Substitutions at the interface between a minibinder and an XRE family regulator

The target was an XRE family transcriptional regulator from Paenibacillus.

Target sequence: MNKVNKYRFYESIGLRELRRSRGLSVEAAALLIGIKEDQLCRYEENPSDTPVSLALRIASVLNCDYDLITFAEK

Starting binder sequence: SSKEEKVIEVLRFIFKKVAKAFDIPSRVIQAAIELLKKEGEIPPLVDVIEDDDEDEEEVIRKILKALGNYTFKEFGEFLKKVAKALQ

Predicted starting complex, target first:
């Protein structure tokens, strides 16, 4: 259990969790990323609907290693 | 060419991220790149690189735009079709 839990925790973070870990409201994060709040909300609810090009910008804006962010469906 | 090698490296990077998101085996990535080569899709992507020393993020952005700027779901469907073709 510890090995699997560490692997899952270490390997990926969801978009909503990442935003919250940076202390950002949806409004603030959307402004920094350059999209509308409702777009960010939709991507947080359905990460696989995120354009790949936008995902790269999100990783840059939120200062997170791209390999650590999952855009898979919940 | 140096530009072609950059395009292929960027495609591998993009497909690796998509494959991870959908739990697709890494061997599918190579097959997808070979399919794009066979279908003649690499030269148009090489053409979007204007300067050999362009920033890596800018090159990735240009290639993604040329590919239609698809979502993770859409690229995932492509890789799944390639995976099915390998069976």
């Amino acid at each position: 259990m510890n090995k699997v839990n560490k692997y899952r925790f270490y390997e990926s973070i969801g978009l909503r969790e990442l935003r919250r870990s940076r202390g950002l409201s949806v409004e603030a994060a959307a402004l920094l990323i350059g999209i509308k709040e409702d777009q960010l909300c939709r991507y947080e609810e359905n990460p696989s609907d995120t354009p790949v090009s936008l995902a790269l910008r999100i990783a840059s804006v939120l200062n997170c290693d791209y390999d650590l962010i999952t855009f898979a469906e919940k | 060419s140096s530009k072609e090698e950059k395009v292929i490296e960027v495609l591998r990077f993009i497909f690796k991220k998509v494959a991870k998101a959908f739990d697709i085996p890494s061997r599918v990535i190579q097959a997808a790149i070979e399919l794009l080569k066979k279908e003649g899709e690499i030269p148009p992507l090489v053409d979007v690189i204007e300067d050999d020393d362009e920033d890596e993020e800018e090159v990735i952005r240009k290639i993604l735009k040329a590919l239609g700027n698809y979502t993770f779901k859409e690229f995932g469907e492509f890789l799944k079709k390639v995976a099915k073709a390998l069976q």

All structures and binding effects were predictions drawn from modelled interfaces, and none was measured.

Grafting F75Y onto the starting binder improved its predicted grip on the target. In binder helix 5, the new tyrosine lay against target Val52 as the phenylalanine had, and its hydroxyl found no target partner. Elsewhere, binder Lys20 and Phe72 each lost a contact, so the gain had no evident explanation. This mutant became the parent, the best design so far and the basis for further substitutions.

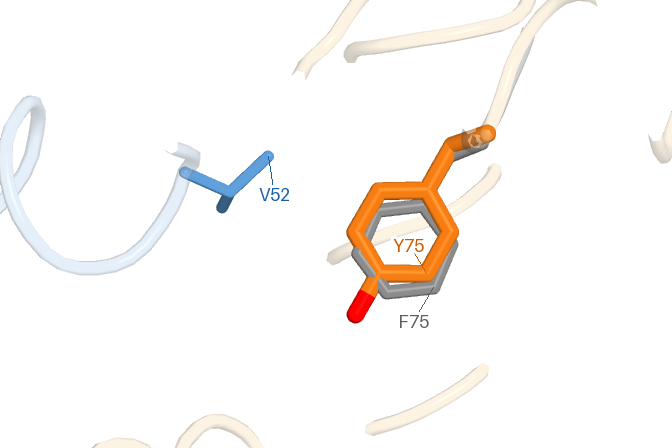
F75Y beside target Val52, with the old side chain in gray, the new one in orange and target residues in blue. Each close-up shows one of several predicted models, with close polar atoms joined by dashes; only those that persist from model to model count as bonds in the text.

With R61Y+N69W, the modelled complex seemed far more loosely bound. Arg61, in binder helix 4, had made no lasting target contact, whereas Asn69, in the following loop, had hydrogen-bonded to target Ser53. The mutant could not be placed reliably, although a bulky tryptophan might well have suited that small polar site poorly.

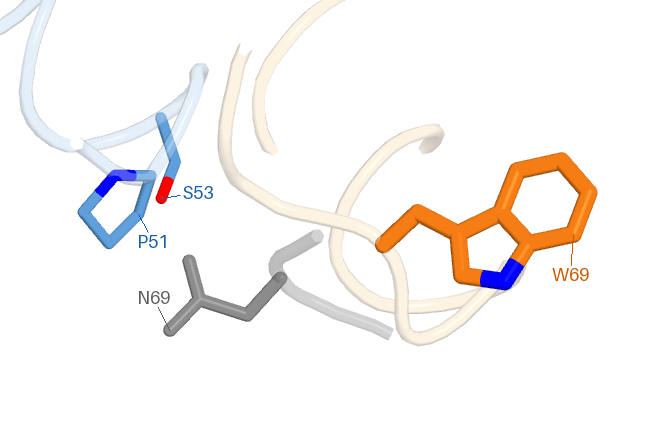
N69W laid onto the parent's pose, near target Pro51 and Ser53.

When the binder acquired T71H+Y75M, the complex was predicted to be much less stable. Binder Thr71, in the same loop, had rested against target Asp49, Thr50 and Pro51, and Tyr75 against target Val52. No dependable binding geometry emerged, and either the larger residue at 71 or the lost ring at 75 could have been responsible.

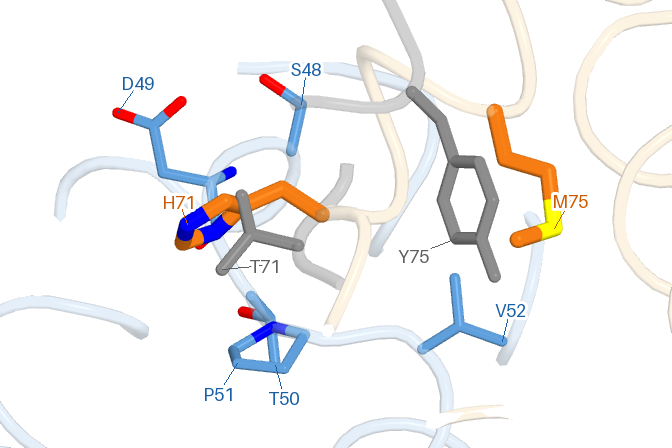
T71H+Y75M alongside target residues Ser48 to Val52.

Introducing F13K+N69D loosened the parent's predicted grip. Binder Asp69 kept the hydrogen bond to target Ser53 and added contact with Pro51. In binder helix 1, however, Phe13 had packed against target Tyr66, and lysine made no steady contact. Trading an aromatic ring for a charge was the likelier cause, though the two substitutions were not separated.

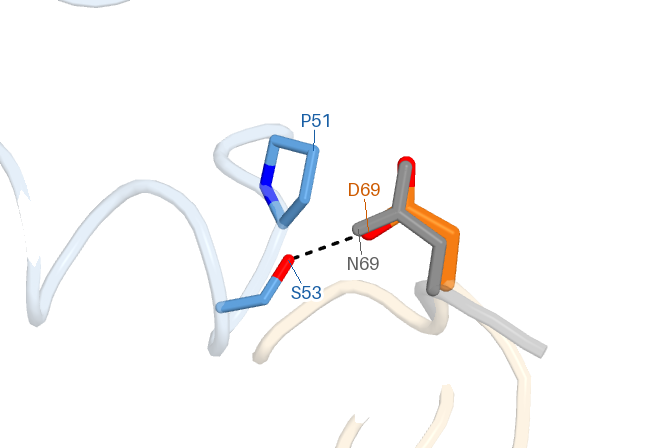
N69D with target Pro51 and Ser53.

With N69Q+T71H, binding appeared far weaker in the model. Both substitutions enlarged binder loop residues that had met the target, Asn69 at Ser53 and Thr71 at Asp49 to Pro51. The mutant's position was too uncertain to assign contacts, but the loop may have had little room for longer side chains.

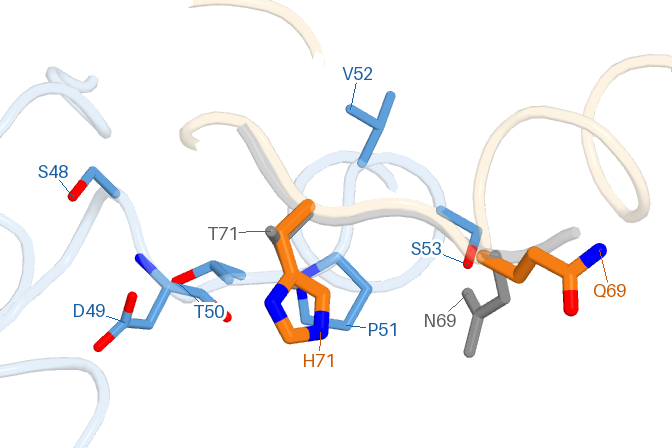
N69Q+T71H beside target residues Ser48 to Ser53.

A binder carrying K73G was expected to form a less stable complex. Near the start of binder helix 5, glycine preserved the backbone hydrogen bond to target Ser48 but lost the lysine's packing against that residue. The side chain therefore seemed to contribute, although glycine's flexibility could also have weakened the helix.

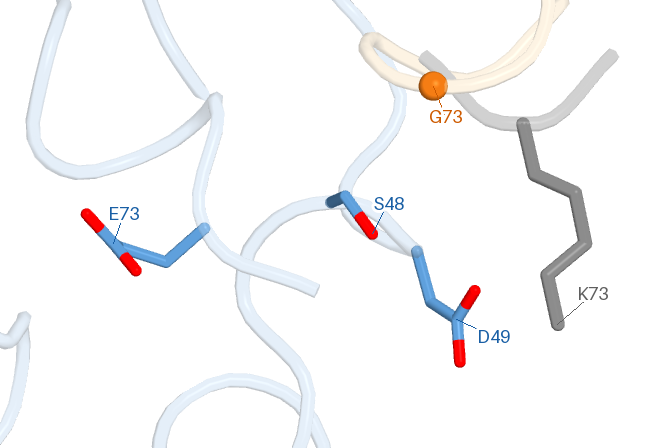
K73G with target Ser48, Asp49 and Glu73.

Adding F13Y+F72S to the parent greatly loosened its computed hold. Binder Phe13 had contacted target Tyr66. Binder Phe72, in helix 5, had sat among target Ser48, Val52, Ala55 and Phe71 while forming backbone hydrogen bonds with Ser48 and Thr50. No trustworthy arrangement was found for the mutant, plausibly because a small polar serine could not fill that largely hydrophobic pocket.

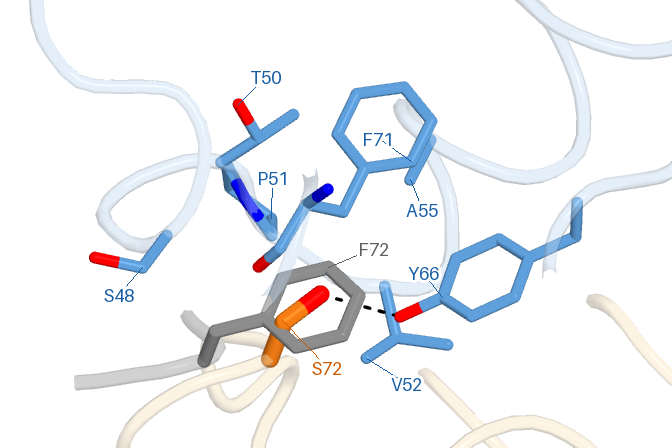
F72S among target Ser48, Thr50, Val52, Ala55, Tyr66 and Phe71.

With A21D+L64F, the modelled complex seemed more tightly bound. In binder helix 1, Ala21 had touched target Ala72, whereas aspartate hydrogen-bonded to the backbone of target Phe71, presumably through its carboxylate. In helix 4, Phe64 retained the leucine's contacts with target Val52 and Ser53 and also reached Leu56. Binder Phe22 now met target Ala72, and binder Lys20 and Phe72 recovered their contacts with the target's Asp67 backbone and Thr50, respectively. Neither substitution could be credited alone, and both passed into the new parent.

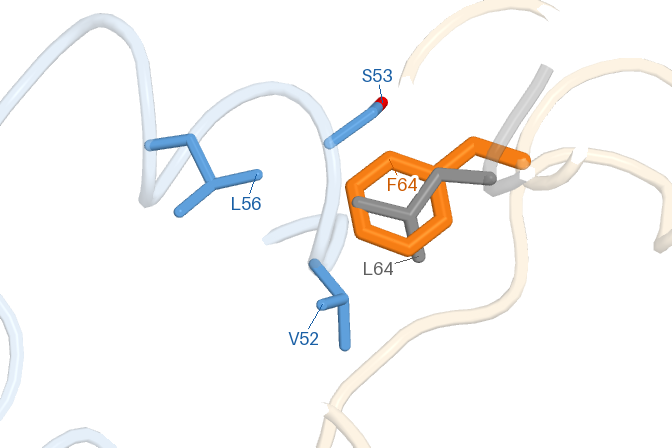
L64F with target Val52, Ser53 and Leu56.

Once the binder acquired T71V+Y75G, the predicted complex was much less stable. Valine resembled the threonine that had lain along target Asp49 to Pro51 but lacked its hydroxyl, while glycine removed the ring that had covered target Val52. The model gave no reliable placement, leaving the contribution of each unresolved.

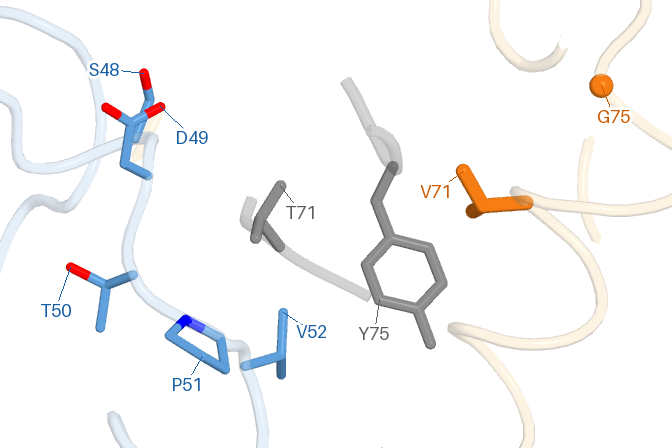
T71V+Y75G laid onto the parent's pose, beside target Ser48 to Val52.

Grafting F72M+Y75F onto the parent sharply weakened its predicted grip. Binder Phe75 still touched target Val52. Met72 kept contact with target Ser48, Val52 and Phe71 but lost the ring's packing against Thr50, Pro51, Ala55 and Tyr66, along with the backbone hydrogen bond to Ser48. Binder Thr71 also parted from target Pro51. A flexible chain apparently filled the pocket poorly, though undoing the favorable F75Y probably contributed.

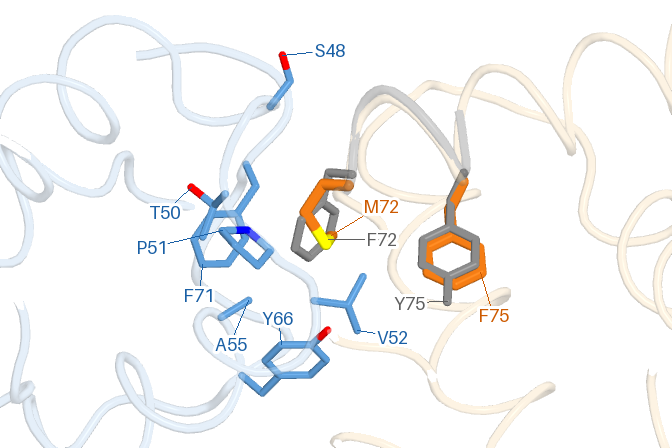
F72M+Y75F with target Ser48, Thr50, Val52, Ala55, Tyr66 and Phe71.

With Y70E+T71F, the computed association was far looser. Binder Tyr70 had formed a backbone hydrogen bond with target Val52, and Thr71 had fitted against target Asp49 to Pro51. The mutant settled into no convincing position, so crowding by the new ring, or an unwelcome charge near Val52, remained conjecture.

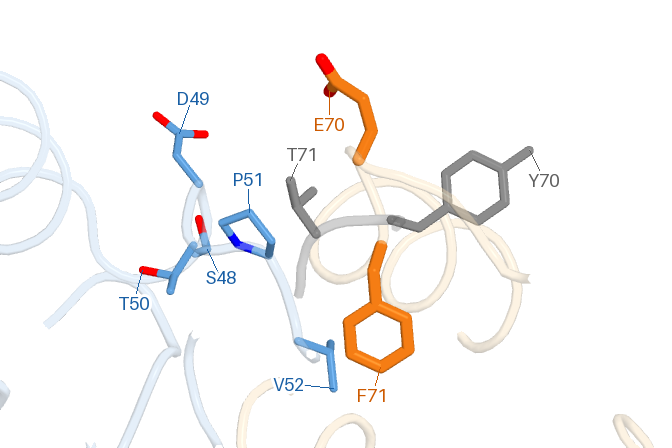
Y70E+T71F laid onto the parent's pose, near target Ser48 to Val52.

When the binder took on F64L+Y70P, the complex was predicted to be more stable. The restored binder Leu64 touched target Val52 and Ser53 but not Leu56, and Pro70 kept the backbone hydrogen bond with Val52. Binder Lys17 lost a hydrogen bond to the target's Asp67 backbone, while binder Phe72 and Tyr75 lost contact with target Thr50 and Val52, respectively. The contacts thus did not explain the gain, although proline may have stiffened the loop in a suitable shape. This mutant became the parent, retaining Tyr75 and Asp21.

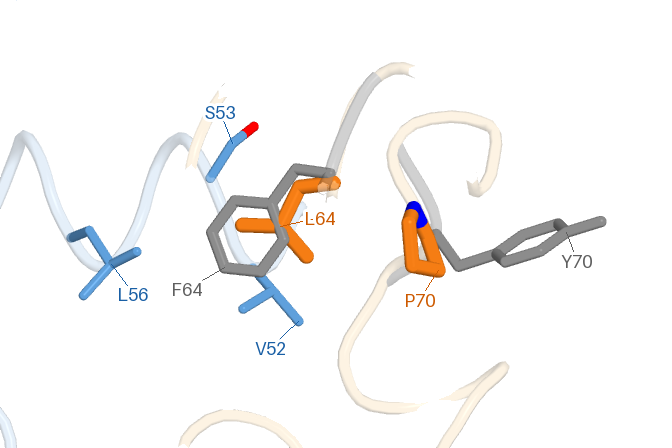
F64L+Y70P with target Val52, Ser53 and Leu56.

Introducing I60Q+N69H greatly reduced the parent's predicted hold. Ile60, in binder helix 4, had only grazed target Leu56, and Asn69 now only brushed target Pro51 and Ser53. No credible bound arrangement resulted. Such light contacts hardly accounted for the loss, which might instead have reflected disturbance of the binder's own helix or loop.

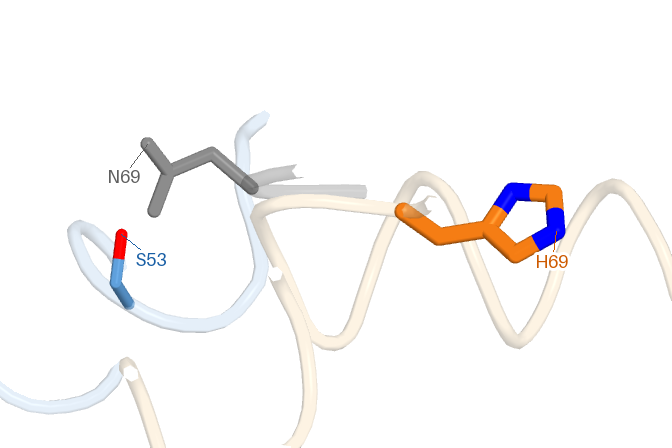
N69H laid onto the parent's pose, near target Ser53.

With K17N+K73T, the modelled complex seemed much more loosely bound. In binder helix 1, Lys17 had lain along target Tyr66 and Asp67 and hydrogen-bonded to the Ile69 backbone, whereas the shorter asparagine packed and bonded only at Tyr66. Binder Thr73 added hydrogen bonds to target Ser48 but lost the salt bridge to Asp49 that lysine made in this parent. These and other small gains apparently could not replace the reach and charge of the two lysines.

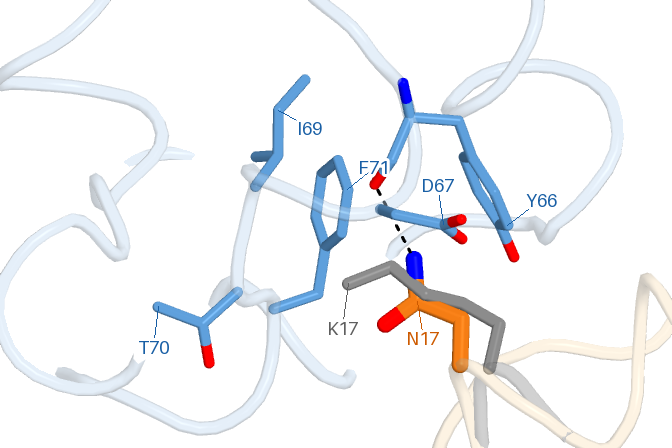
K17N with target Tyr66, Asp67, Ile69, Thr70 and Phe71.

A binder bearing F72L+K73Y was expected to give a far less stable complex. Binder Leu72 remained against target Ser48, Val52 and Phe71 but lost Pro51, Ala55, Tyr66 and the backbone hydrogen bond to Ser48. Binder Tyr73 maintained the contacts with target Ser48 but could not form the Asp49 salt bridge. Both an underfilled pocket and the lost charge probably mattered.

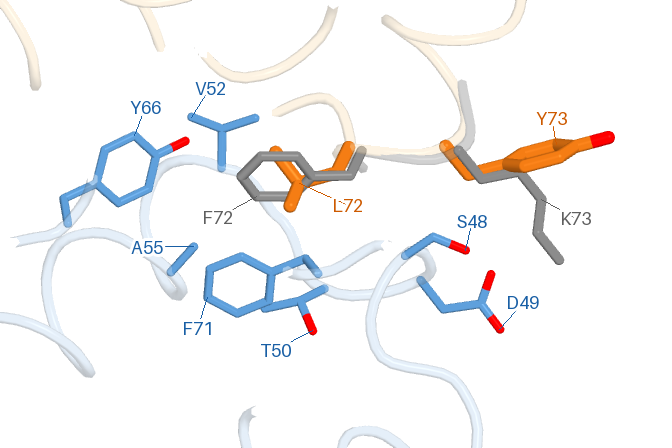
F72L+K73Y with target Ser48, Asp49, Thr50, Val52, Ala55, Tyr66 and Phe71.

Grafting F72N+K73H onto the parent severely loosened its computed grip. Binder Asn72 kept both backbone hydrogen bonds and added a bond to the target's Thr50 backbone, yet packed against only target Ser48 and Phe71. Binder His73 stayed on target Ser48 without the Asp49 salt bridge. Extra hydrogen bonding seemed a poor exchange for hydrophobic packing and charge pairing.

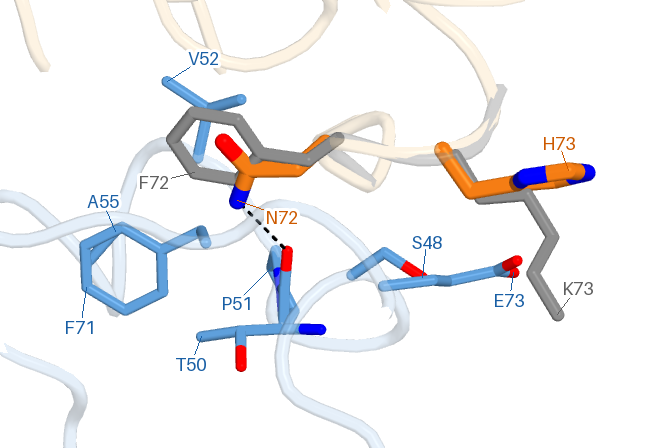
F72N+K73H with target Ser48, Thr50, Val52, Ala55, Phe71 and Glu73.

With L64M+T71V, predicted binding was looser. Binder Met64 still met target Val52 and Ser53, and Val71 still lay along target Asp49 to Pro51. Binder Phe72 gained target Thr50 but lost Tyr66, while binder Ile14 and Ile60 picked up contacts. These shifts offered no clear cause, though the threonine hydroxyl may have helped to cap the start of helix 5.

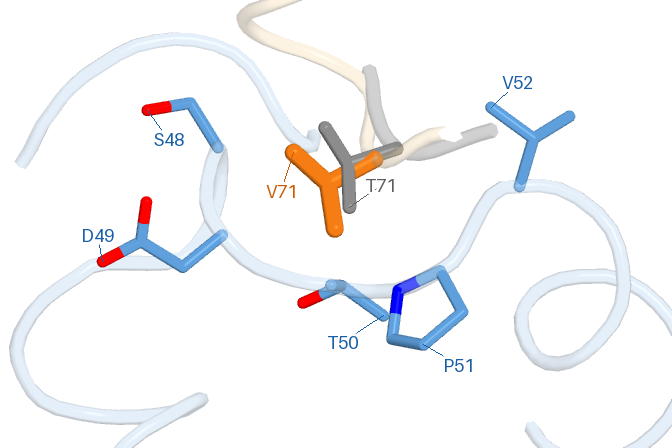
T71V alongside target Ser48 to Val52.

When the binder acquired F13Y+F72L, the modelled complex became much less stable. Binder Phe13 had packed against target Leu56 and Tyr66, but the more polar tyrosine only skimmed Leu56. Leu72 again lost target Pro51, Ala55, Tyr66 and the Ser48 backbone bond. Binder Lys17 exchanged its bond to target Ile69 for a salt bridge with Asp67, and binder Asp21 gained contacts, but these apparently did not offset the diminished aromatic packing.

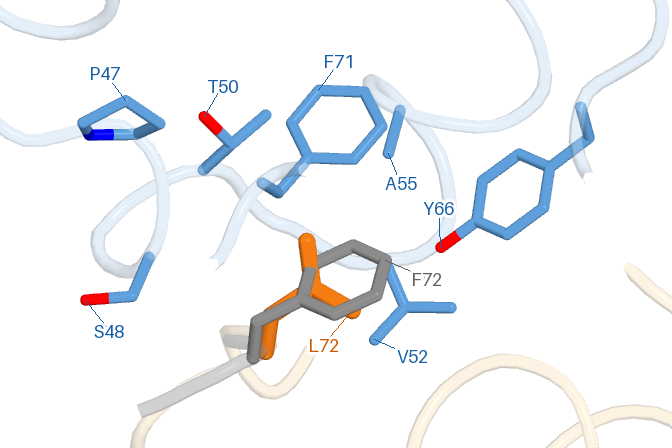
F72L among target Ser48, Thr50, Val52, Ala55, Tyr66 and Phe71.

Adding F72Y alone loosened the parent's predicted grip. Binder Tyr72 preserved both backbone hydrogen bonds and most of the ring's packing, losing target Pro51 while gaining a hydrogen bond to target Tyr66. That bond may not have repaid the cost of accommodating a hydroxyl in a largely nonpolar pocket.

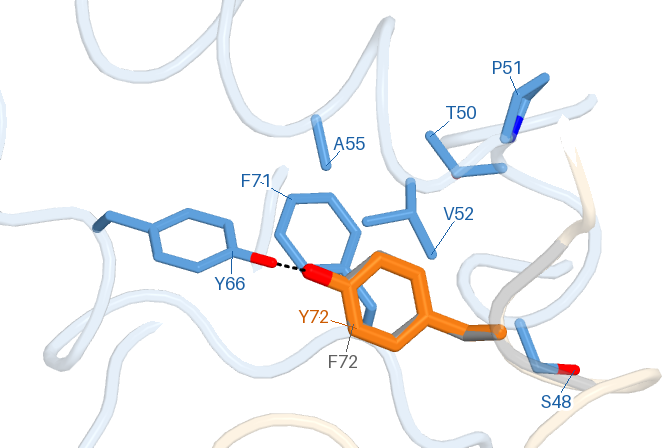
F72Y among target Ser48, Thr50, Pro51, Val52, Ala55, Tyr66 and Phe71.

The best design overall carried A21D+Y70P+F75Y. Its interface was modelled with confidence, and it was predicted to bind far better than the starting binder.

Final binder sequence: SSKEEKVIEVLRFIFKKVAKDFDIPSRVIQAAIELLKKEGEIPPLVDVIEDDDEDEEEVIRKILKALGNPTFKEYGEFLKKVAKALQ

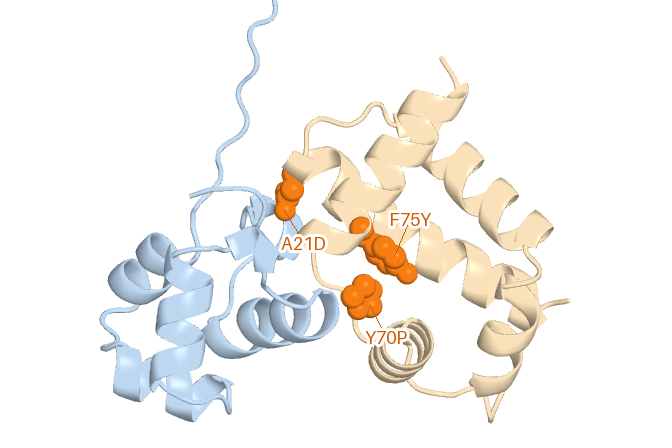
The final complex, with the target in pale blue, the binder in pale orange and side chains that differ from the start as orange spheres.

Taken together, the predictions favored an interface centered on binder Phe72, with its ring in the pocket lined by target Val52, Ala55, Tyr66 and Phe71 and its backbone bonded to Ser48 and Thr50. Every mutant altered there fared worse, although only tyrosine was tested alone. On either side, they favored a compact Thr71 against target Asp49 to Pro51 and a long, positively charged Lys73 beside target Ser48 and Asp49. In the binder loop, Pro70 maintained the backbone bond to target Val52, with a small polar Asn69 nearby. Leucine sufficed at binder position 64, against target Val52 and Ser53, and tyrosine was preferred to phenylalanine at 75 for reasons the contacts did not reveal.

Along binder helix 1, the predictions favored a nonpolar Phe13 against target Leu56 and Tyr66, and Lys17, Lys20 and Asp21 bonding to the target backbone at Ile69, Asp67 and Phe71, respectively. They argued against smaller or more polar residues at binder position 72, polarity at 13, bulk at 69 or 71, and loss of the lysines at 17 and 73, with the caution that most of these preferences were inferred from paired substitutions.